# Substitutions in a minibinder against an actinomycete HNH endonuclease

Target, an HNH endonuclease from Actinomycetes (possibly a single domain): MNKRFCCESCQVCFNQELRRARKRGLPSQRINRAEVFARDNYTCHICLKSIEDKPVVDHLIPLALKDSPGHVWENVAAAHAYCNGSKGARVRPEDYDLYIRLSLGGSVCA

Starting binder, 70 residues: SESIEENLIRAARKIKKKEEKKGRSKKEIFLRILRFLIRRVGIIKGVGKSEEERAEAAALIKKVLRIVLQ

The predicted pose of the binder on its target:
Amino acid sequence: MNKRFCCESCQVCFNQELRRARKRGLPSQRINRAEVFARDNYTCHICLKSIEDKPVVDHLIPLALKDSPGHVWENVAAAHAYCNGSKGARVRPEDYDLYIRLSLGGSVCA
Amino acid sequence: SESIEENLIRAARKIKKKEEKKGRSKKEIFLRILRFLIRRVGIIKGVGKSEEERAEAAALIKKVLRIVLQ
Repeated sequence: MNKRFCCESCQVCFNQELRRARKRGLPSQRINRAEVFARDNYTCHICLKSIEDKPVVDHLIPLALKDSPGHVWENVAAAHAYCNGSKGARVRPEDYDLYIRLSLGGSVCA
Repeated sequence: SESIEENLIRAARKIKKKEEKKGRSKKEIFLRILRFLIRRVGIIKGVGKSEEERAEAAALIKKVLRIVLQ
């Protein structure tokens, strides 16, 4: 195998987000991708429909934003790769709402 | 609950004024106040209780944000 490749949907690539948060001086936690998907019952937080294949983890409030909550459990949610790409680096009102709900112990489909 | 709400509004306004003096952007100020409110409401309301209690806490946070940052 000529490369040790992980796509955006694997845990190794996801761990790079931890380093990004640390470099920005933001809060950071070790987060297991599978646990995020299980918490969210494989439901895309963007379109609110089931994710049948290859879910990704989205940061609700992007790490690029000053004072972002960082790479923390309450700031990540399951998404379709397509939906995540369409959302891009934007923060929707629904993303702030979900961040609040998760921070208070809630769920994606509250 | 009105006294809790008033207390949160006063505290959030102090944060807003302090951070404006430091020249922080509107988005930075919004996020600082948001994080403060989440922490404070979690202590006051006993986060993790019922779904209804969580919804009430979330509504309170959003209400204070609207009032302070309108």

The target site comprises a loop region, including Ile61, Leu65, Lys66 and Asp67, and a helical surface, including Tyr96, Asp97, Tyr99, Ile100 and Leu104. Binder helix 2 spans both, while helix 3 faces the helical surface. All structures and effects described here come from computation, not experiment. Each design is compared with the baseline, the best design up to that point, and substituted residues always belong to the binder.

## Leu31Lys and Arg32Lys

The Leu31Lys/Arg32Lys design is predicted to perform far worse than the baseline. In helix 2, Leu31 originally rests against target Ile61 and Asp67, and Arg32 forms a salt bridge with Asp67. The variant yields no reliable binding arrangement, so its contacts are unknown. A charge at the nonpolar position 31 may be costly, but the two effects cannot be separated.

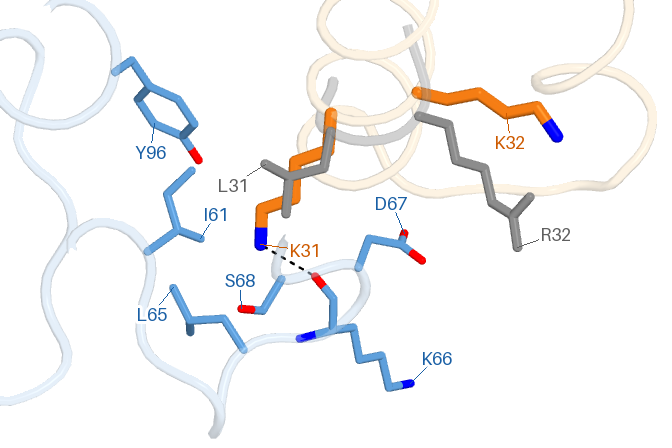
Leu31Lys and Arg32Lys near target Ile61 and Asp67, with old side chains gray, new ones orange and target residues blue. Only one of the repeated predictions is pictured each time, with dashes for its possible hydrogen bonds; some don't hold up in repeat predictions, and the text doesn't count them.

## Arg32Asp

With Arg32Asp, the modelled interface becomes weaker. Asp32 loses the salt bridge to target Asp67 and finds no lasting partner, although binder Glu28 now pairs with target Lys66. Exchanging a complementary charge for a like one probably explains the loss.

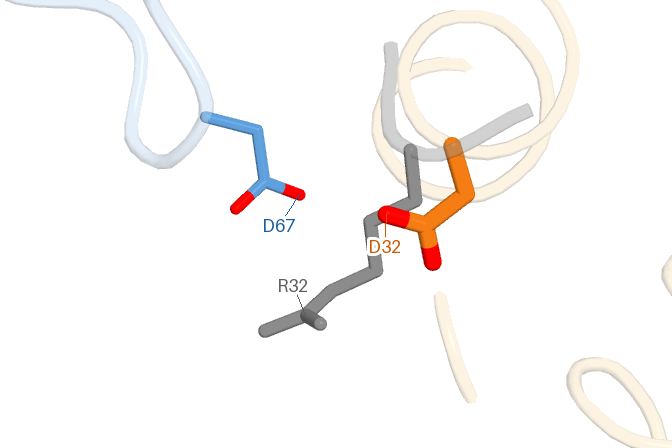
Arg32Asp beside target Asp67.

## Glu28Ile and Arg32Trp

The predicted consequence of Glu28Ile with Arg32Trp is a loss in binding. In helix 2, Ile28 keeps the contact with target Lys66 and removes a negative charge near Asp67. Trp32 hydrogen-bonds to that aspartate but cannot form a salt bridge. Binder Leu31 also loses target Asp67, and binder Arg24 approaches the like-charged target Lys66. Any of these drawbacks may contribute.

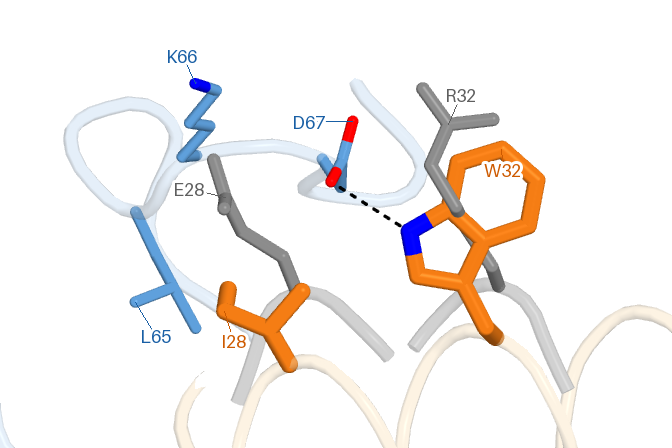
Glu28Ile and Arg32Trp with target Leu65, Lys66 and Asp67.

## Leu31Ile and Arg35Tyr

Together, Leu31Ile and Arg35Tyr are an expected setback for binding. Tyr35, in helix 2, retains the arginine's hydrogen bond to the target Asp67 backbone, adds one to the Ser68 backbone, and lies against Pro69 and Tyr99. However, Ile31 no longer reaches target Ile61, and binder Lys62 loses its salt bridge to target Asp97. These losses may outweigh the new contacts.

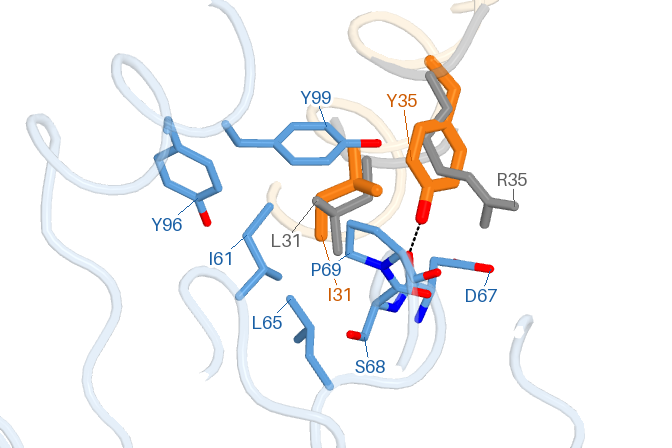
Leu31Ile and Arg35Tyr with target Ile61, Asp67, Pro69 and Tyr99.

## Lys49Leu

The Lys49Leu design is predicted to outperform the baseline. Lys49, in a binder loop, has no persistent partner, whereas Leu49 grazes target Leu104. Binder Ala57 replaces Val47 against that leucine, and binder Glu28 gains a salt bridge to target Lys66. A nonpolar neighbor plausibly suits Leu104, though the slight direct contact suggests a partly indirect benefit. Leu49 enters the baseline.

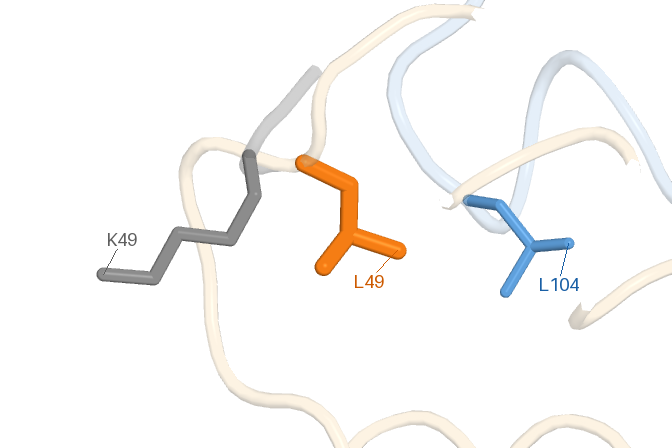
Lys49Leu near target Leu104.

## Arg35Glu and Glu51Met

Arg35Glu with Glu51Met weakens the computed interface. Glu35 gives up the target Asp67 backbone and Pro69 and instead hydrogen-bonds to Tyr99. Met51, in helix 3, firms up a marginal contact with target Ala110. Releasing the target loop may be responsible, since glutamate's carboxylate cannot donate a hydrogen bond as arginine does.

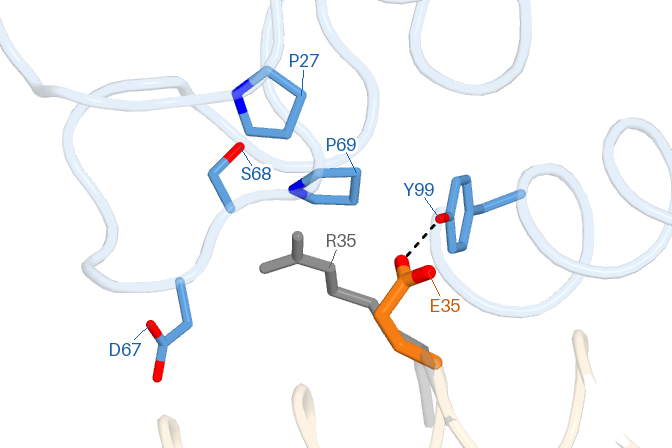
Arg35Glu with target Asp67, Pro69 and Tyr99.

## Arg35Asn and Val41Tyr

Arg35Asn with Val41Tyr brings a large predicted loss. Asn35 likewise turns from the target loop to Tyr99, perhaps being too short to reach the Asp67 backbone. Tyr41, in helix 2, only brushes target Leu104, as valine does. Binder Leu34 and Ala58 gain contacts with target Tyr96 and Ile100, respectively, while binder Ala57 loses target Leu104. The contacts do not explain the size of the decline.

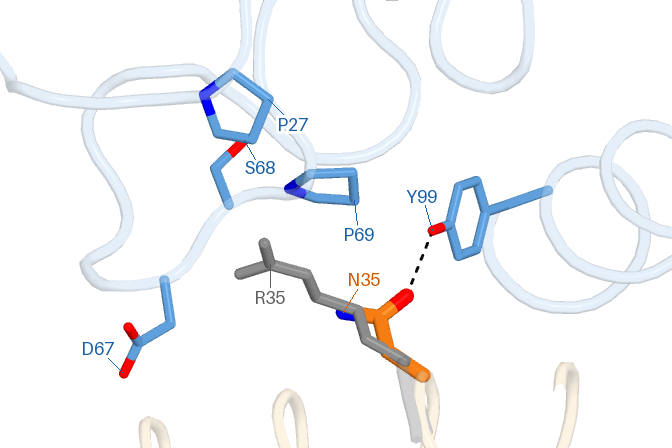
Arg35Asn with target Asp67, Pro69 and Tyr99.

## Ile61Val

Ile61Val in binder helix 3 is a major setback for predicted binding. Valine still meets target Ile100, but binder Ala57 loses its contact with target Leu104. The missing carbon may loosen the hydrophobic fit, although these modest changes hardly account for so large an effect.

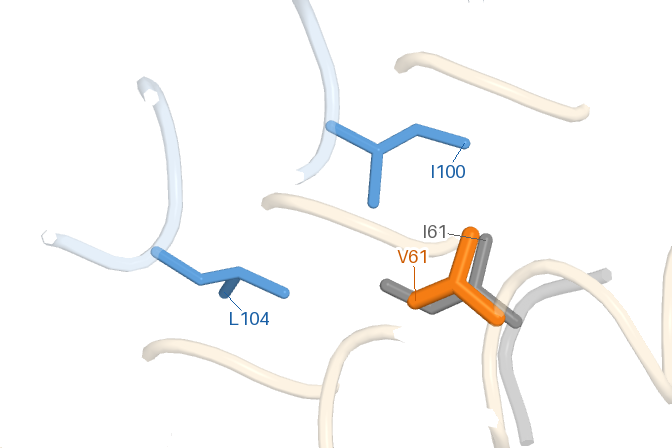
Binder Ile61Val with target Ile100 and Leu104.

## Glu28Tyr and Arg32Glu

The Glu28Tyr/Arg32Glu design is expected to bind far less well than the baseline. Tyr28 lies against target Asp67 and forfeits the salt bridge to Lys66. Glu32 loses the salt bridge to target Asp67 and makes no stable contact. As with Arg32Asp, an acid appears ill suited here, and losing the other ion pair may compound the penalty.

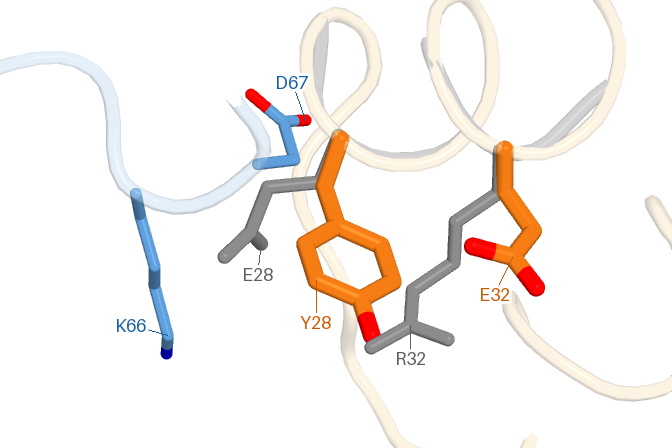
Glu28Tyr and Arg32Glu with target Lys66 and Asp67.

## Glu28Asp and Arg35Val

Under Glu28Asp and Arg35Val, the modelled interface weakens. Asp28 still touches target Lys66 but loses the salt bridge, while its charge stays near Asp67. Val35 cannot donate a side-chain hydrogen bond and only skims target Asp67, Pro69 and Tyr99. Both shorter side chains thus surrender a polar interaction, and either could be responsible.

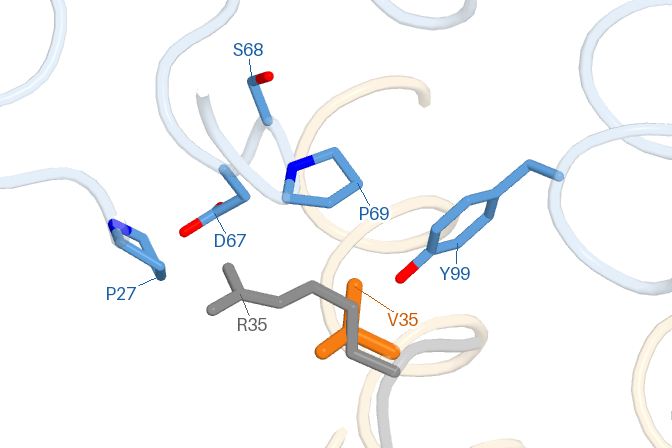
Arg35Val with target Asp67, Pro69 and Tyr99.

## Gly42His

Gly42His makes no appreciable difference to predicted binding. Gly42, in helix 2, has no regular partner, whereas His42 hydrogen-bonds to the target Ser103 backbone. Binder Ile38 meanwhile loses target Ile100, so the changes may cancel. The baseline keeps glycine.

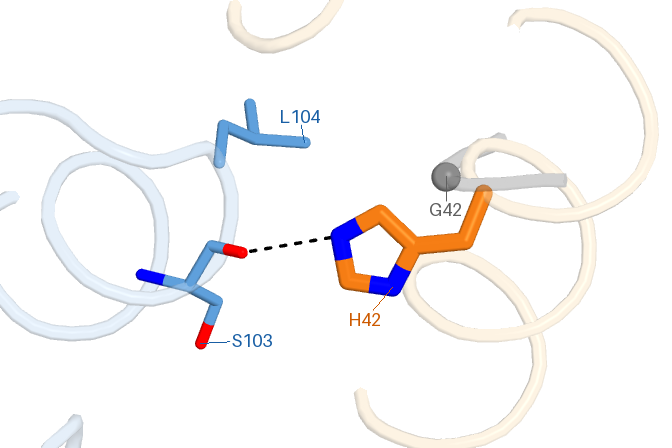
Gly42His near target Ser103 and Leu104.

## Lys27Gln and Arg35Tyr

Lys27Gln with Arg35Tyr is a predicted improvement. Gln27, in helix 2, stays against target Leu65 and adds a hydrogen bond to the Lys66 backbone. Tyr35 preserves the target Asp67 backbone bond and Pro69 contact, and its ring also reaches Tyr99. These additions apparently outweigh reduced packing at binder Leu31, Arg32 and Ala57. Because Tyr35 fared worse alongside Leu31Ile, its value may depend on context, and neither substitution is isolated here. Both enter the baseline.

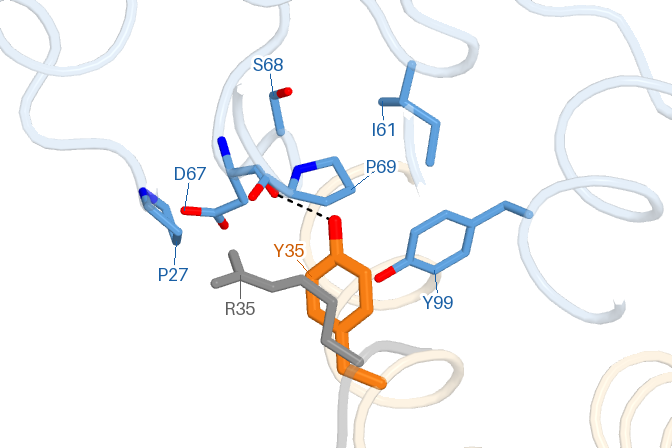
Arg35Tyr with target Asp67, Pro69 and Tyr99.

## Glu28Gln and Ala55Glu

The Glu28Gln/Ala55Glu design is computed to perform on par with the baseline. Gln28 trades the salt bridge with target Lys66 for a hydrogen bond to Asp67 and removes the like-charge pairing. Binder Leu31 regains target Ile61. In helix 3, where Ala55 has no partner, Glu55 only grazes target Arg101. Gains and losses seem to balance, and neither substitution is retained.

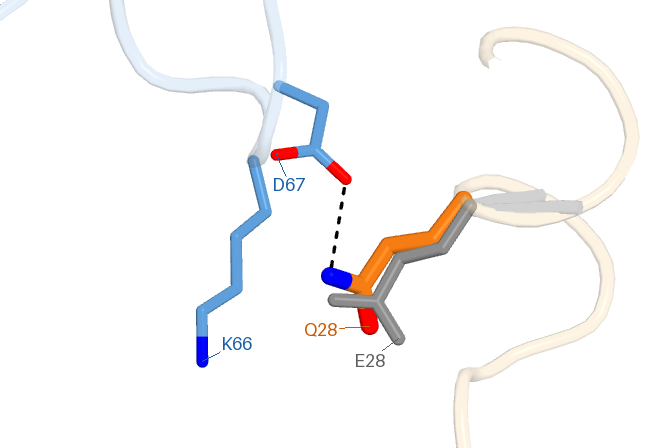
Glu28Gln with target Lys66 and Asp67.

## Arg54Tyr and Ala57Lys

With Arg54Tyr and Ala57Lys, both in helix 3, the predicted interface becomes much weaker. Arg54 lies along target Leu104, Gly105 and Gly106, whereas Tyr54 retains only a glancing contact with Leu104. Lys57 loses alanine's light contact with that leucine. The binder also docks differently, suggesting that this region helps set its orientation.

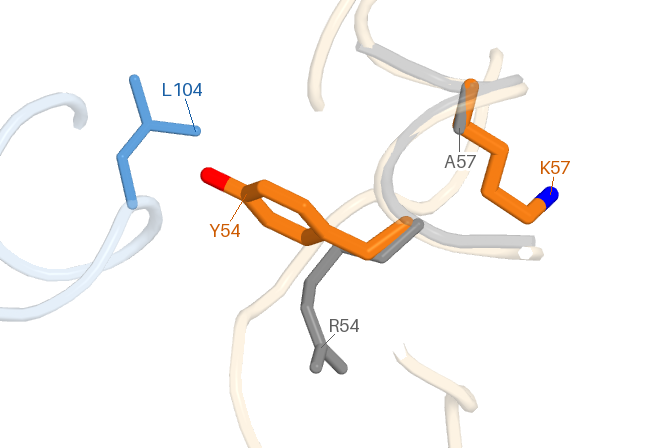
Arg54Tyr and Ala57Lys near target Leu104, with the old binder superimposed on the new pose.

## Glu28Gln and Lys62Met

Glu28Gln with Lys62Met produces a gain in predicted binding. Gln28 again exchanges its salt bridge for a hydrogen bond to target Asp67. In helix 3, Met62 gives up lysine's salt bridge to target Asp97 and settles against Tyr96 and Ile100. Binder Leu31 regains target Ile61, and binder Ala58 meets target Ile100. Since Glu28Gln is neutral when paired with Ala55Glu, nonpolar packing by Met62 is a plausible source of the gain, though it is not tested alone. Both substitutions enter the baseline.

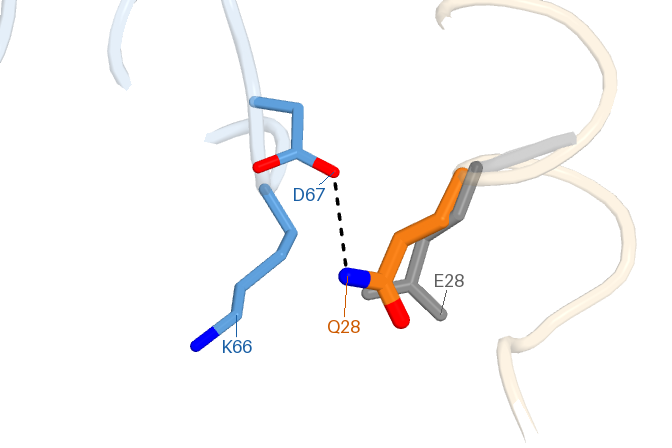
Glu28Gln beside target Lys66 and Asp67.

## Ile38Val and Ile61Met

Ile38Val with Ile61Met is an expected setback. In helix 2, Ile38 fits against target Tyr99, Ile100 and Ser103, which the smaller Val38 only brushes. Binder Met61 maintains the contact with target Ile100. Looser packing at position 38 is a likely cause, although methionine's different shape may also matter. Neither substitution is kept.

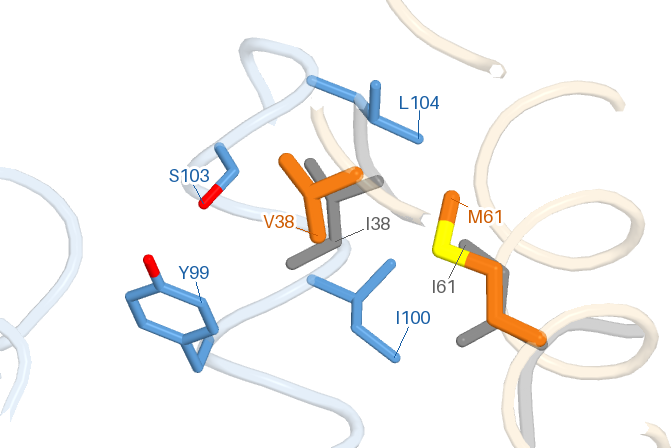
Binder Ile38Val and Ile61Met with target Tyr99, Ile100, Ser103 and Leu104.

## Final design and the preferences of the target

The best design carries Lys27Gln, Glu28Gln, Arg35Tyr, Lys49Leu and Lys62Met. It is predicted to bind far better than the starting binder, with a confidently modelled interface.

Final sequence: SESIEENLIRAARKIKKKEEKKGRSKQQIFLRILYFLIRRVGIIKGVGLSEEERAEAAALIMKVLRIVLQ

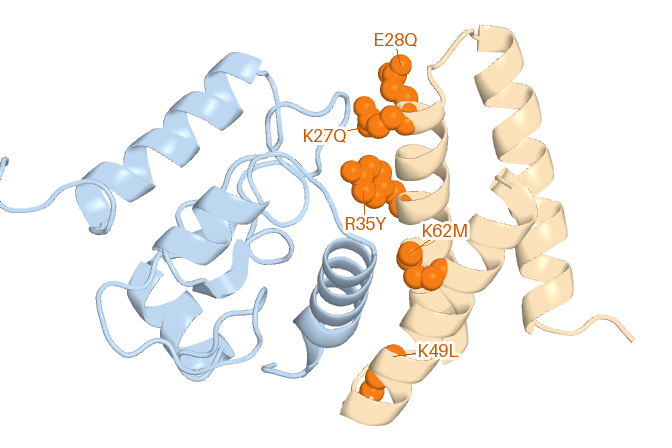
The final complex, with the target pale blue, the binder pale orange and side chains that differ from the start as orange spheres.

Along the target loop, the predictions favor hydrogen-bond donors and a positive charge facing Asp67. Binder Arg32 supplies that charge, glutamines at 27 and 28 bond to the target Lys66 backbone and Asp67, and Leu31 covers target Ile61. Binder position 35 appears to need a long donor, such as tyrosine or arginine, that reaches the target Asp67 backbone.

On the helical surface, the predictions favor close nonpolar packing around target Tyr96, Tyr99 and Ile100, provided by binder Phe30, Leu34, Ile38, Ala58, Ile61 and Met62. Near target Leu104, they favor retaining binder Arg54 and Ala57, with leucine at position 49.

The predictions argue against an acid at binder position 32 and valine at 61. Evidence from paired substitutions also disfavors replacing Leu31 or shortening the side chains at 35 and 38. An extra peripheral hydrogen bond need not improve predicted binding, particularly if it displaces existing packing.